# A minibinder for 6-carboxy-5,6,7,8-tetrahydropterin synthase, substitution by substitution

The starting design is a helical minibinder of 91 residues that rests against 6-carboxy-5,6,7,8-tetrahydropterin synthase from a Phycisphaerae bacterium. All structures and outcomes here come from computation rather than measurement.

Target sequence: MYRVNKQFDFQAAHVLSKHPGLCRFPHGHNYKVEITLTAQELDENNMVCDFQALKIILSECLDQLDHSILLNSSDLAGRKSQENNPRCHLFENKDPTSEVLAETIFHFLQDRLGKRIVHSSSGIEYKINPSAKLEKVRLWETPTAWAEYQP

Starting binder sequence: GSMADDIEMALRYMRLVKEGSPESKEELKEMIVELANSDELESRAVGLINFEGALENGIFGEEDKEFVEELKKKFAEVEKELAEEEHHHHQ

Modelled complex:
Amino acid sequence: MYRVNKQFDFQAAHVLSKHPGLCRFPHGHNYKVEITLTAQELDENNMVCDFQALKIILSECLDQLDHSILLNSSDLAGRKSQENNPRCHLFENKDPTSEVLAETIFHFLQDRLGKRIVHSSSGIEYKINPSAKLEKVRLWETPTAWAEYQP
Amino acid sequence: GSMADDIEMALRYMRLVKEGSPESKEELKEMIVELANSDELESRAVGLINFEGALENGIFGEEDKEFVEELKKKFAEVEKELAEEEHHHHQ
């Protein structure tokens, strides 16, 4: 079994509207996303997955989250305060905890990898190794704290 | 105050932590002190969040020991106030 890891950074503020303590107030993190893929067999290029392909599909997800305000769709006060902000991302009836973010990113990546082809903006085609599987997503909210989603 | 003001403080916090310069550290300390001295509990709570975040991000070193201890005392009062407010909202 082969394994690869790729890391990306983004920053966002969030509100945990149901939190009994401090996290119910807006606050921000400089997040680090780690994704881990496995494969039993390497592809024709001797890779689990091309890191450039991983960069492309992660950018599609993270560009929407980066420099944004993350809110629970049920947080009416938060939504009203941000009603004119184009950089507001809503999570359906869930507080945008690091766990929820990790799960959301996992499912986005799993769906994109399942398409088995990724195109660069310059027209390069990356075929996804049929043996490659997304194992987990780890999200660091600080240098000492992470949440991880693995189905 | 307002939710919009709190979000602005969160954005400022994230920028200062990412920059990581001595100037950004001093600005972050000034911001936390200003929030800690606010008349509003919500503003003091935002100050506490940013202070704890800065600790977790390793922003403060040995040279900041007295600053950190002073703020821990101030924010202990804030935590107590927040706990008491929760008891008053039991419905």

On the binder's first helix, Met3, Asp6 and Ile7 gather around target Pro26, and Ala10 lies against target His27. Binder Met14 covers target strand residues Gln11 to Ala13, Gly28 and His29, and makes a backbone hydrogen bond to target Asn30.

On the third helix, Glu42, Ala45, Leu48 and Ile49 cover the target's hydrophobic Leu22 and Phe25, while Glu56 meets target Thr142. The fourth helix adds Leu82 against target Leu22 and a salt bridge from Glu86 to target Arg24. This design is the current lead as the rounds begin.

## Round 1: isoleucine 49 to valine

Relative to the current lead, isoleucine 49 to valine makes the predicted interaction neither stronger nor weaker. Binder Ile49 touches target Leu22, Phe25 and His27, and the shorter valine gives up Phe25. Elsewhere, binder Ala10 gains target Pro26 and binder Leu11 gains target Ala13, while the binder loses its Met14 hydrogen bond and Leu82 contact. These shifts may cancel out. Isoleucine stays.

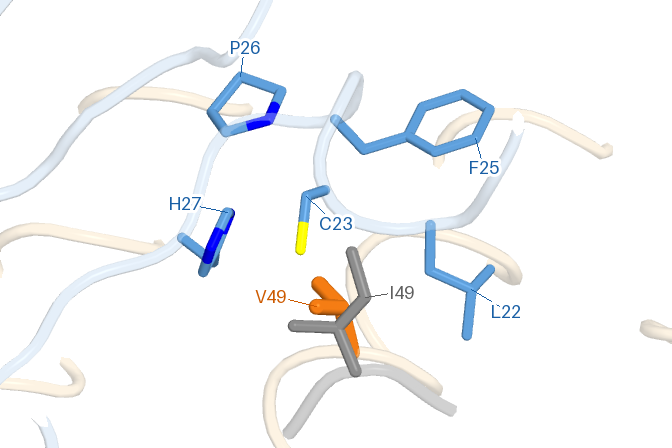
Isoleucine 49 (gray) to valine (orange), with target residues including Leu22, Phe25 and His27 in blue. Dashes in these pictures mark polar contacts in a single prediction; the description keeps to bonds found in a majority of the models.

## Round 2: alanine 45 to glutamine

For alanine 45 to glutamine, the predicted call is greatly reduced binding. Binder Ala45 sits against target Phe25, and with glutamine the binder can no longer be placed reliably. A space suited to a methyl group probably cannot take a long polar side chain, so alanine is retained.

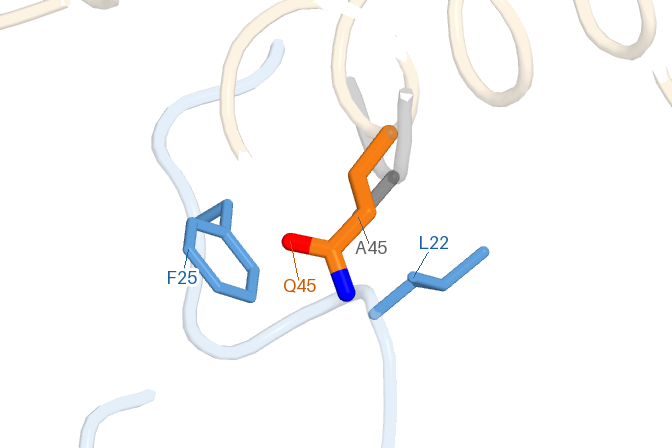
Alanine 45 to glutamine, with target Leu22 and Phe25.

## Round 3: leucine 82 to threonine

The leucine 82 to threonine variant seems, by prediction, to bind about as strongly as the current lead. Threonine is smaller and more polar, yet still reaches target Leu22 from the fourth helix. The substitution is not kept.

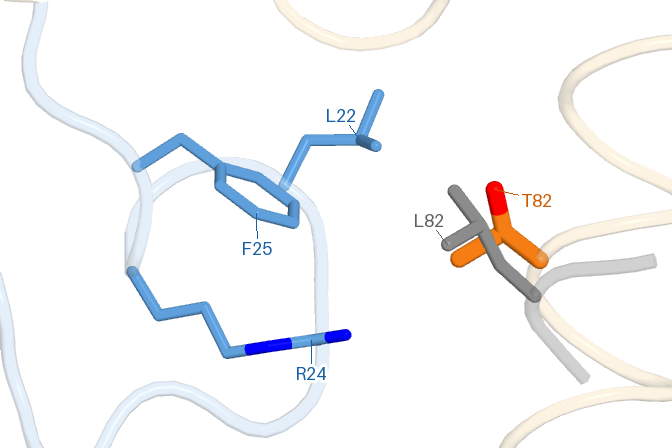
Leucine 82 to threonine, with target Leu22, Arg24 and Phe25.

## Round 4: leucine 82 to histidine

Changing leucine 82 to histidine leaves the binder's modelled hold neither tighter nor looser. The histidine ring also meets target Leu22. Since such different side chains fare alike, this position appears undemanding. Leucine remains.

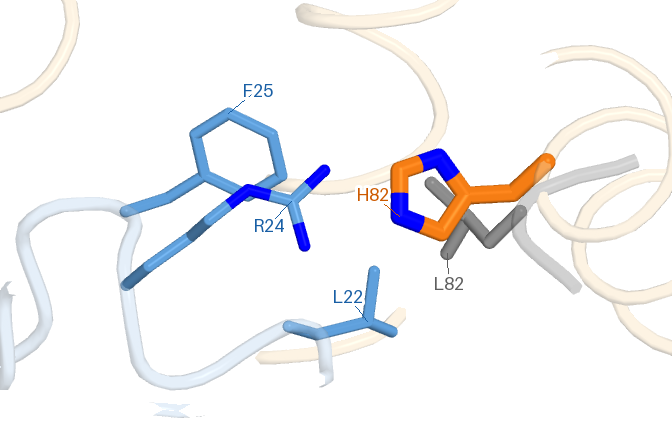
Leucine 82 to histidine, with target Leu22, Arg24 and Phe25.

## Round 5: glutamate 86 to aspartate

The binder carrying glutamate 86 to aspartate matches the current lead in predicted binding. Aspartate keeps the charge but has less reach, so the salt bridge to target Arg24 gives way to glancing contact with target Pro20 and Arg24. Binder Leu82 also leaves target Leu22. New hydrogen bonds from binder Glu56 to target Thr142 and Thr144 may compensate. The lead is unchanged.

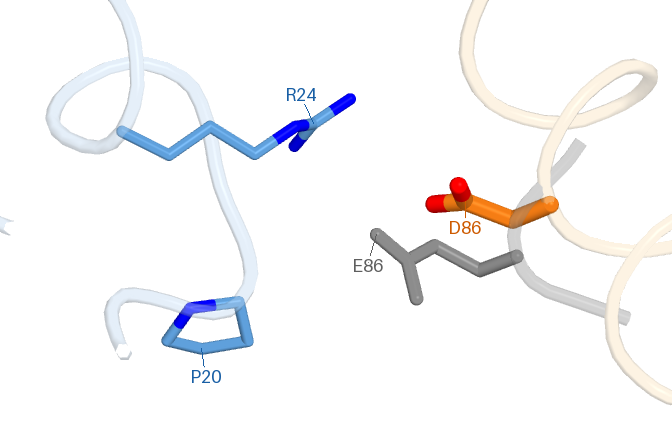
Glutamate 86 to aspartate, with target Pro20 and Arg24.

## Round 6: isoleucine 49 to tryptophan

Compared with the current lead, isoleucine 49 to tryptophan weakens the predicted interaction. Isoleucine fits among target Leu22, Phe25 and His27, whereas the variant yields no trustworthy bound arrangement. Given that valine is tolerated, the large indole ring probably crowds the site. It is set aside.

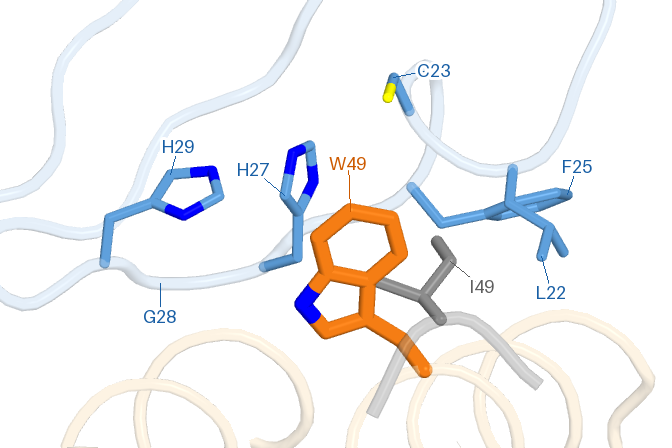
Isoleucine 49 to tryptophan, with target residues including Leu22, Phe25 and His27.

## Round 7: leucine 48 to isoleucine

Next comes leucine 48 to isoleucine, predicted to do essentially nothing to binding. The two are alike in size and hydrophobicity, and both lie against target Leu22. Binder Leu82 loses its own contact with that residue at no evident cost. The lead stands.

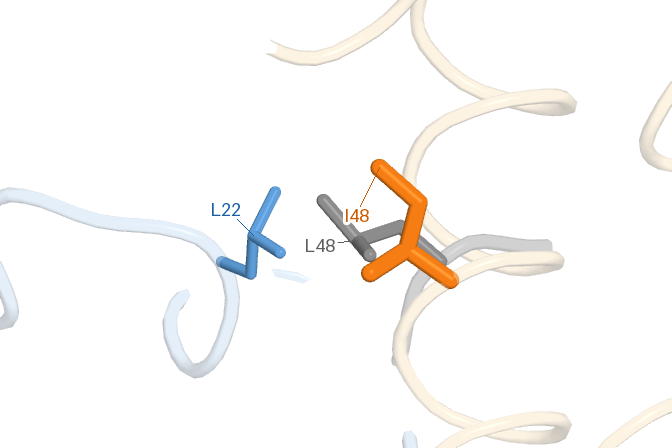
Leucine 48 to isoleucine, with target Leu22.

## Round 8: glutamate 42 to glutamine

The glutamate 42 to glutamine variant appears in the model to bind about as well as the current lead. Either side chain rests on target Phe25, suggesting that this contact does not need a negative charge. Glutamate stays.

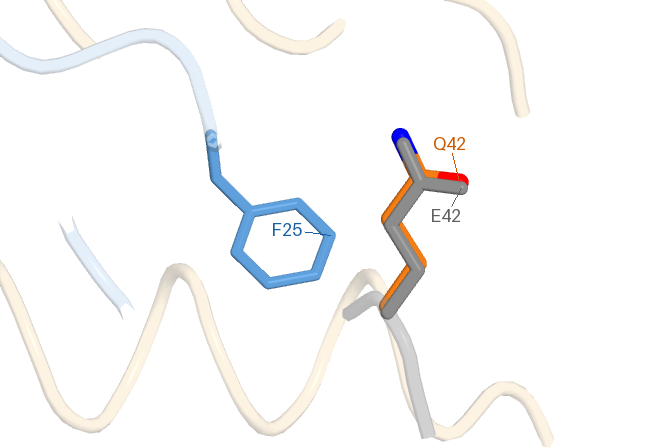
Glutamate 42 to glutamine, with target Phe25.

## Round 9: glutamate 85 to aspartate

The change is glutamate 85 to aspartate, and the computed hold is about the same. Neither residue makes a lasting contact with the target from this fourth-helix position. Binder Glu56 again gains hydrogen bonds to target Thr142 and Thr144, a reminder that added bonds need not improve a design. The substitution is not carried forward.

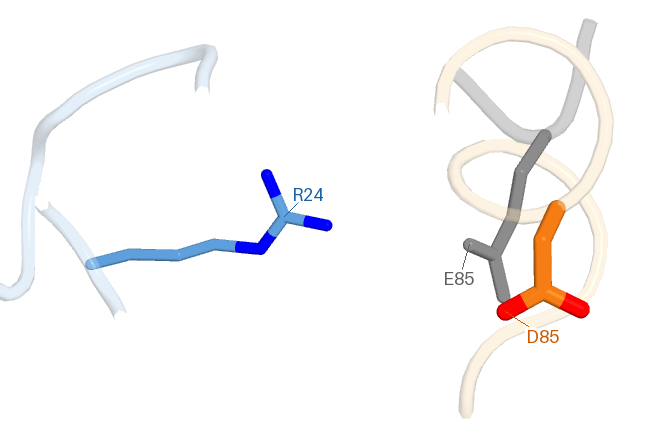
Glutamate 85 to aspartate, with target Arg24.

## Round 10: alanine 10 to glycine

With alanine 10 to glycine, the binder underperforms the current lead in predicted binding. Binder Ala10 lies against target His27, and without its methyl group the binder's placement becomes uncertain. Glycine also tends to destabilize helices, so lost packing, added flexibility or both could be responsible. Alanine remains.

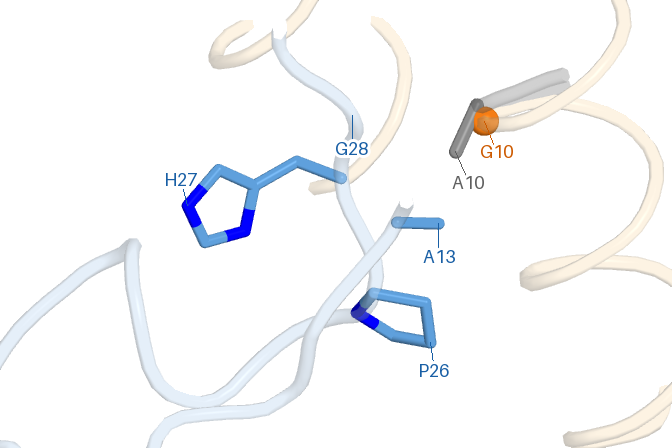
Alanine 10 to glycine, with target Ala13, Pro26, His27 and Gly28.

## Round 11: leucine 48 to glutamine

Relative to the current lead, leucine 48 to glutamine makes the predicted interaction stronger, and the variant becomes the new lead. Glutamine touches target Leu22 as leucine does, and binder Leu82 loses that contact, so the contacts do not explain the gain. Perhaps an amide better suits a position partly exposed to water.

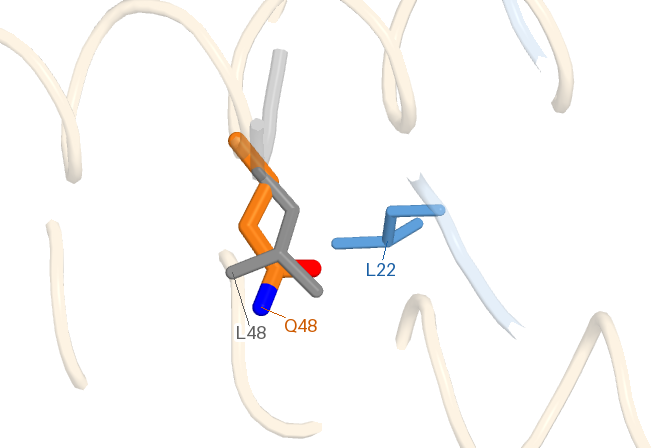
Leucine 48 to glutamine, with target Leu22.

## Round 12: phenylalanine 67 to leucine

For phenylalanine 67 to leucine, the prediction is reduced binding. Neither side chain engages the target steadily from this site on the fourth helix, yet binder Met3 loses a contact it now has with target Gly78. The effect is presumably indirect, with the aromatic ring supporting the binder's own fold. Phenylalanine is retained.

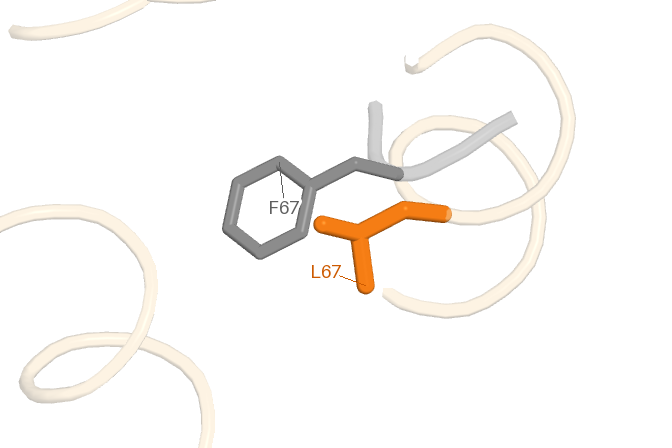
Phenylalanine 67 to leucine, with no target residue near enough to draw.

## Round 13: methionine 3 to glutamate

The methionine 3 to glutamate variant seems, as modelled, to bind less strongly than the current lead. Binder Met3 touches target Pro26, Gly78 and Ser81, but glutamate keeps only Ser81. A charged carboxylate is probably a poor replacement for flexible, nonpolar packing here. Binder Leu82 regains target Leu22 without making up the difference, and methionine stays.

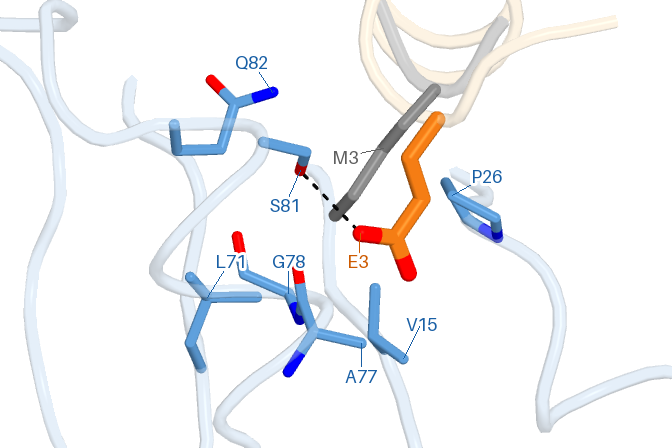
Methionine 3 to glutamate, with target residues including Pro26, Gly78 and Ser81.

## Round 14: leucine 11 to tyrosine

Changing leucine 11 to tyrosine makes the predicted hold far tighter. Binder Leu11, on the first helix, has no consistent contact with the target. Tyrosine lies against target Gln11, Ala12, Ala13 and His67, and hydrogen-bonds to the backbone of target Ala13 and Ser68. Binder Met3 also gains target Leu71 and Gln82, and binder Met14 adds packing against target Asn30.

Tyrosine likely suits the site because its ring supplies a broad packing surface while holding a hydroxyl within reach of backbone groups. This variant, which also carries Gln48, becomes the current lead.

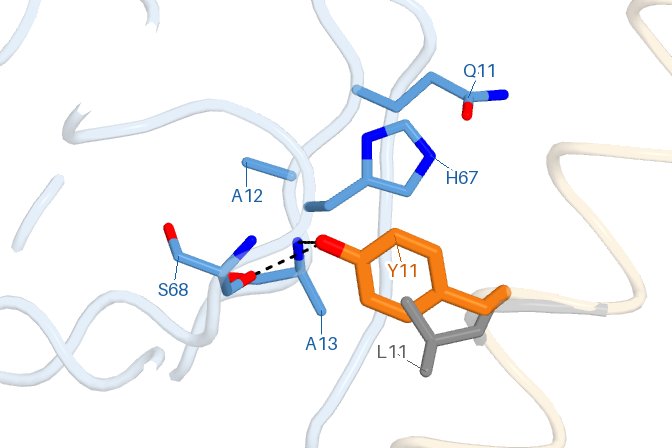
Leucine 11 to tyrosine, with target Gln11, Ala12, Ala13, His67 and Ser68.

## Round 15: glutamine 48 to leucine

The binder carrying glutamine 48 to leucine falls short of the current lead in predicted binding. Both residues meet target Leu22, and the reversal even restores a lapsed contact between binder Ile49 and target Phe25. The contacts again offer no explanation, but glutamine's advantage evidently persists alongside binder Tyr11. Gln48 is kept.

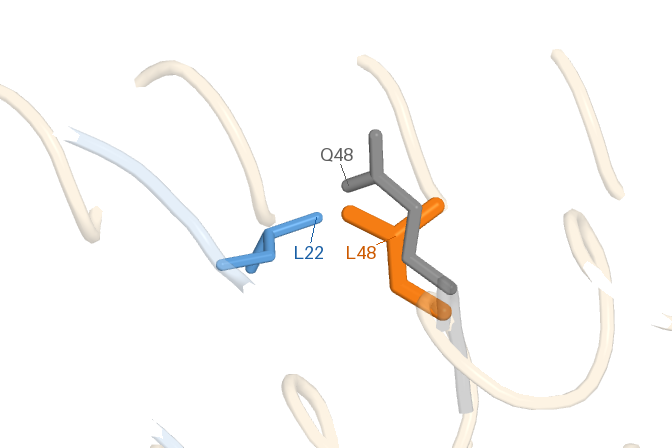
Glutamine 48 to leucine, with target Leu22.

## Round 16: aspartate 6 to tyrosine

Against the current lead, aspartate 6 to tyrosine neither strengthens nor weakens the predicted interaction. Both side chains touch target Pro26 from the first helix. Aromatic rings often stack well on proline, but this one finds no additional partner, and binder Met3 loses target Leu71. Aspartate stays.

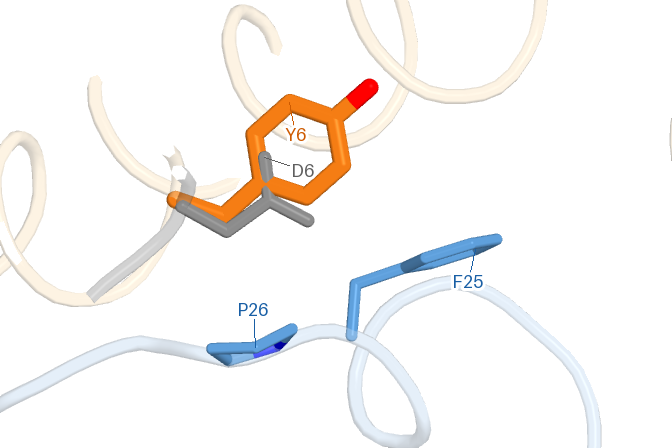
Aspartate 6 to tyrosine, with target Phe25 and Pro26.

## The final design

The best design combines leucine 48 to glutamine with leucine 11 to tyrosine. Its interface is confidently modelled, and it is predicted to bind far better than the starting design.

Final binder sequence: GSMADDIEMAYRYMRLVKEGSPESKEELKEMIVELANSDELESRAVGQINFEGALENGIFGEEDKEFVEELKKKFAEVEKELAEEEHHHHQ

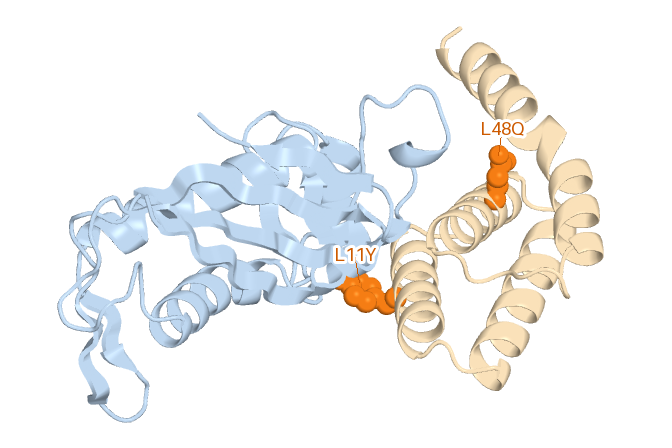
The final complex, with the target in pale blue, the binder in pale orange, and the substituted Tyr11 and Gln48 as orange spheres.

## What this target wants from a binder

The predictions favor an interface carried by the binder's first and third helices. On the first, they favor tyrosine at position 11, packing along target Gln11 to Ala13 and bonding to the target backbone. They prefer nonpolar methionine to glutamate at position 3, and alanine to glycine at position 10. Binder Ile7 and Met14 also pack broadly, though alternatives are untested.

Around target Leu22 and Phe25, the predictions favor a small residue at binder position 45, glutamine over leucine at 48, and a modest branched side chain such as isoleucine or valine at 49. Binder positions 6, 42, 82, 85 and 86 accept the substitutions tried without benefit. The changes to avoid, as modelled, are added bulk at 45 or 49, glycine at 10, a negative charge at 3, and trimming binder Phe67 to leucine, even though it lies away from the target.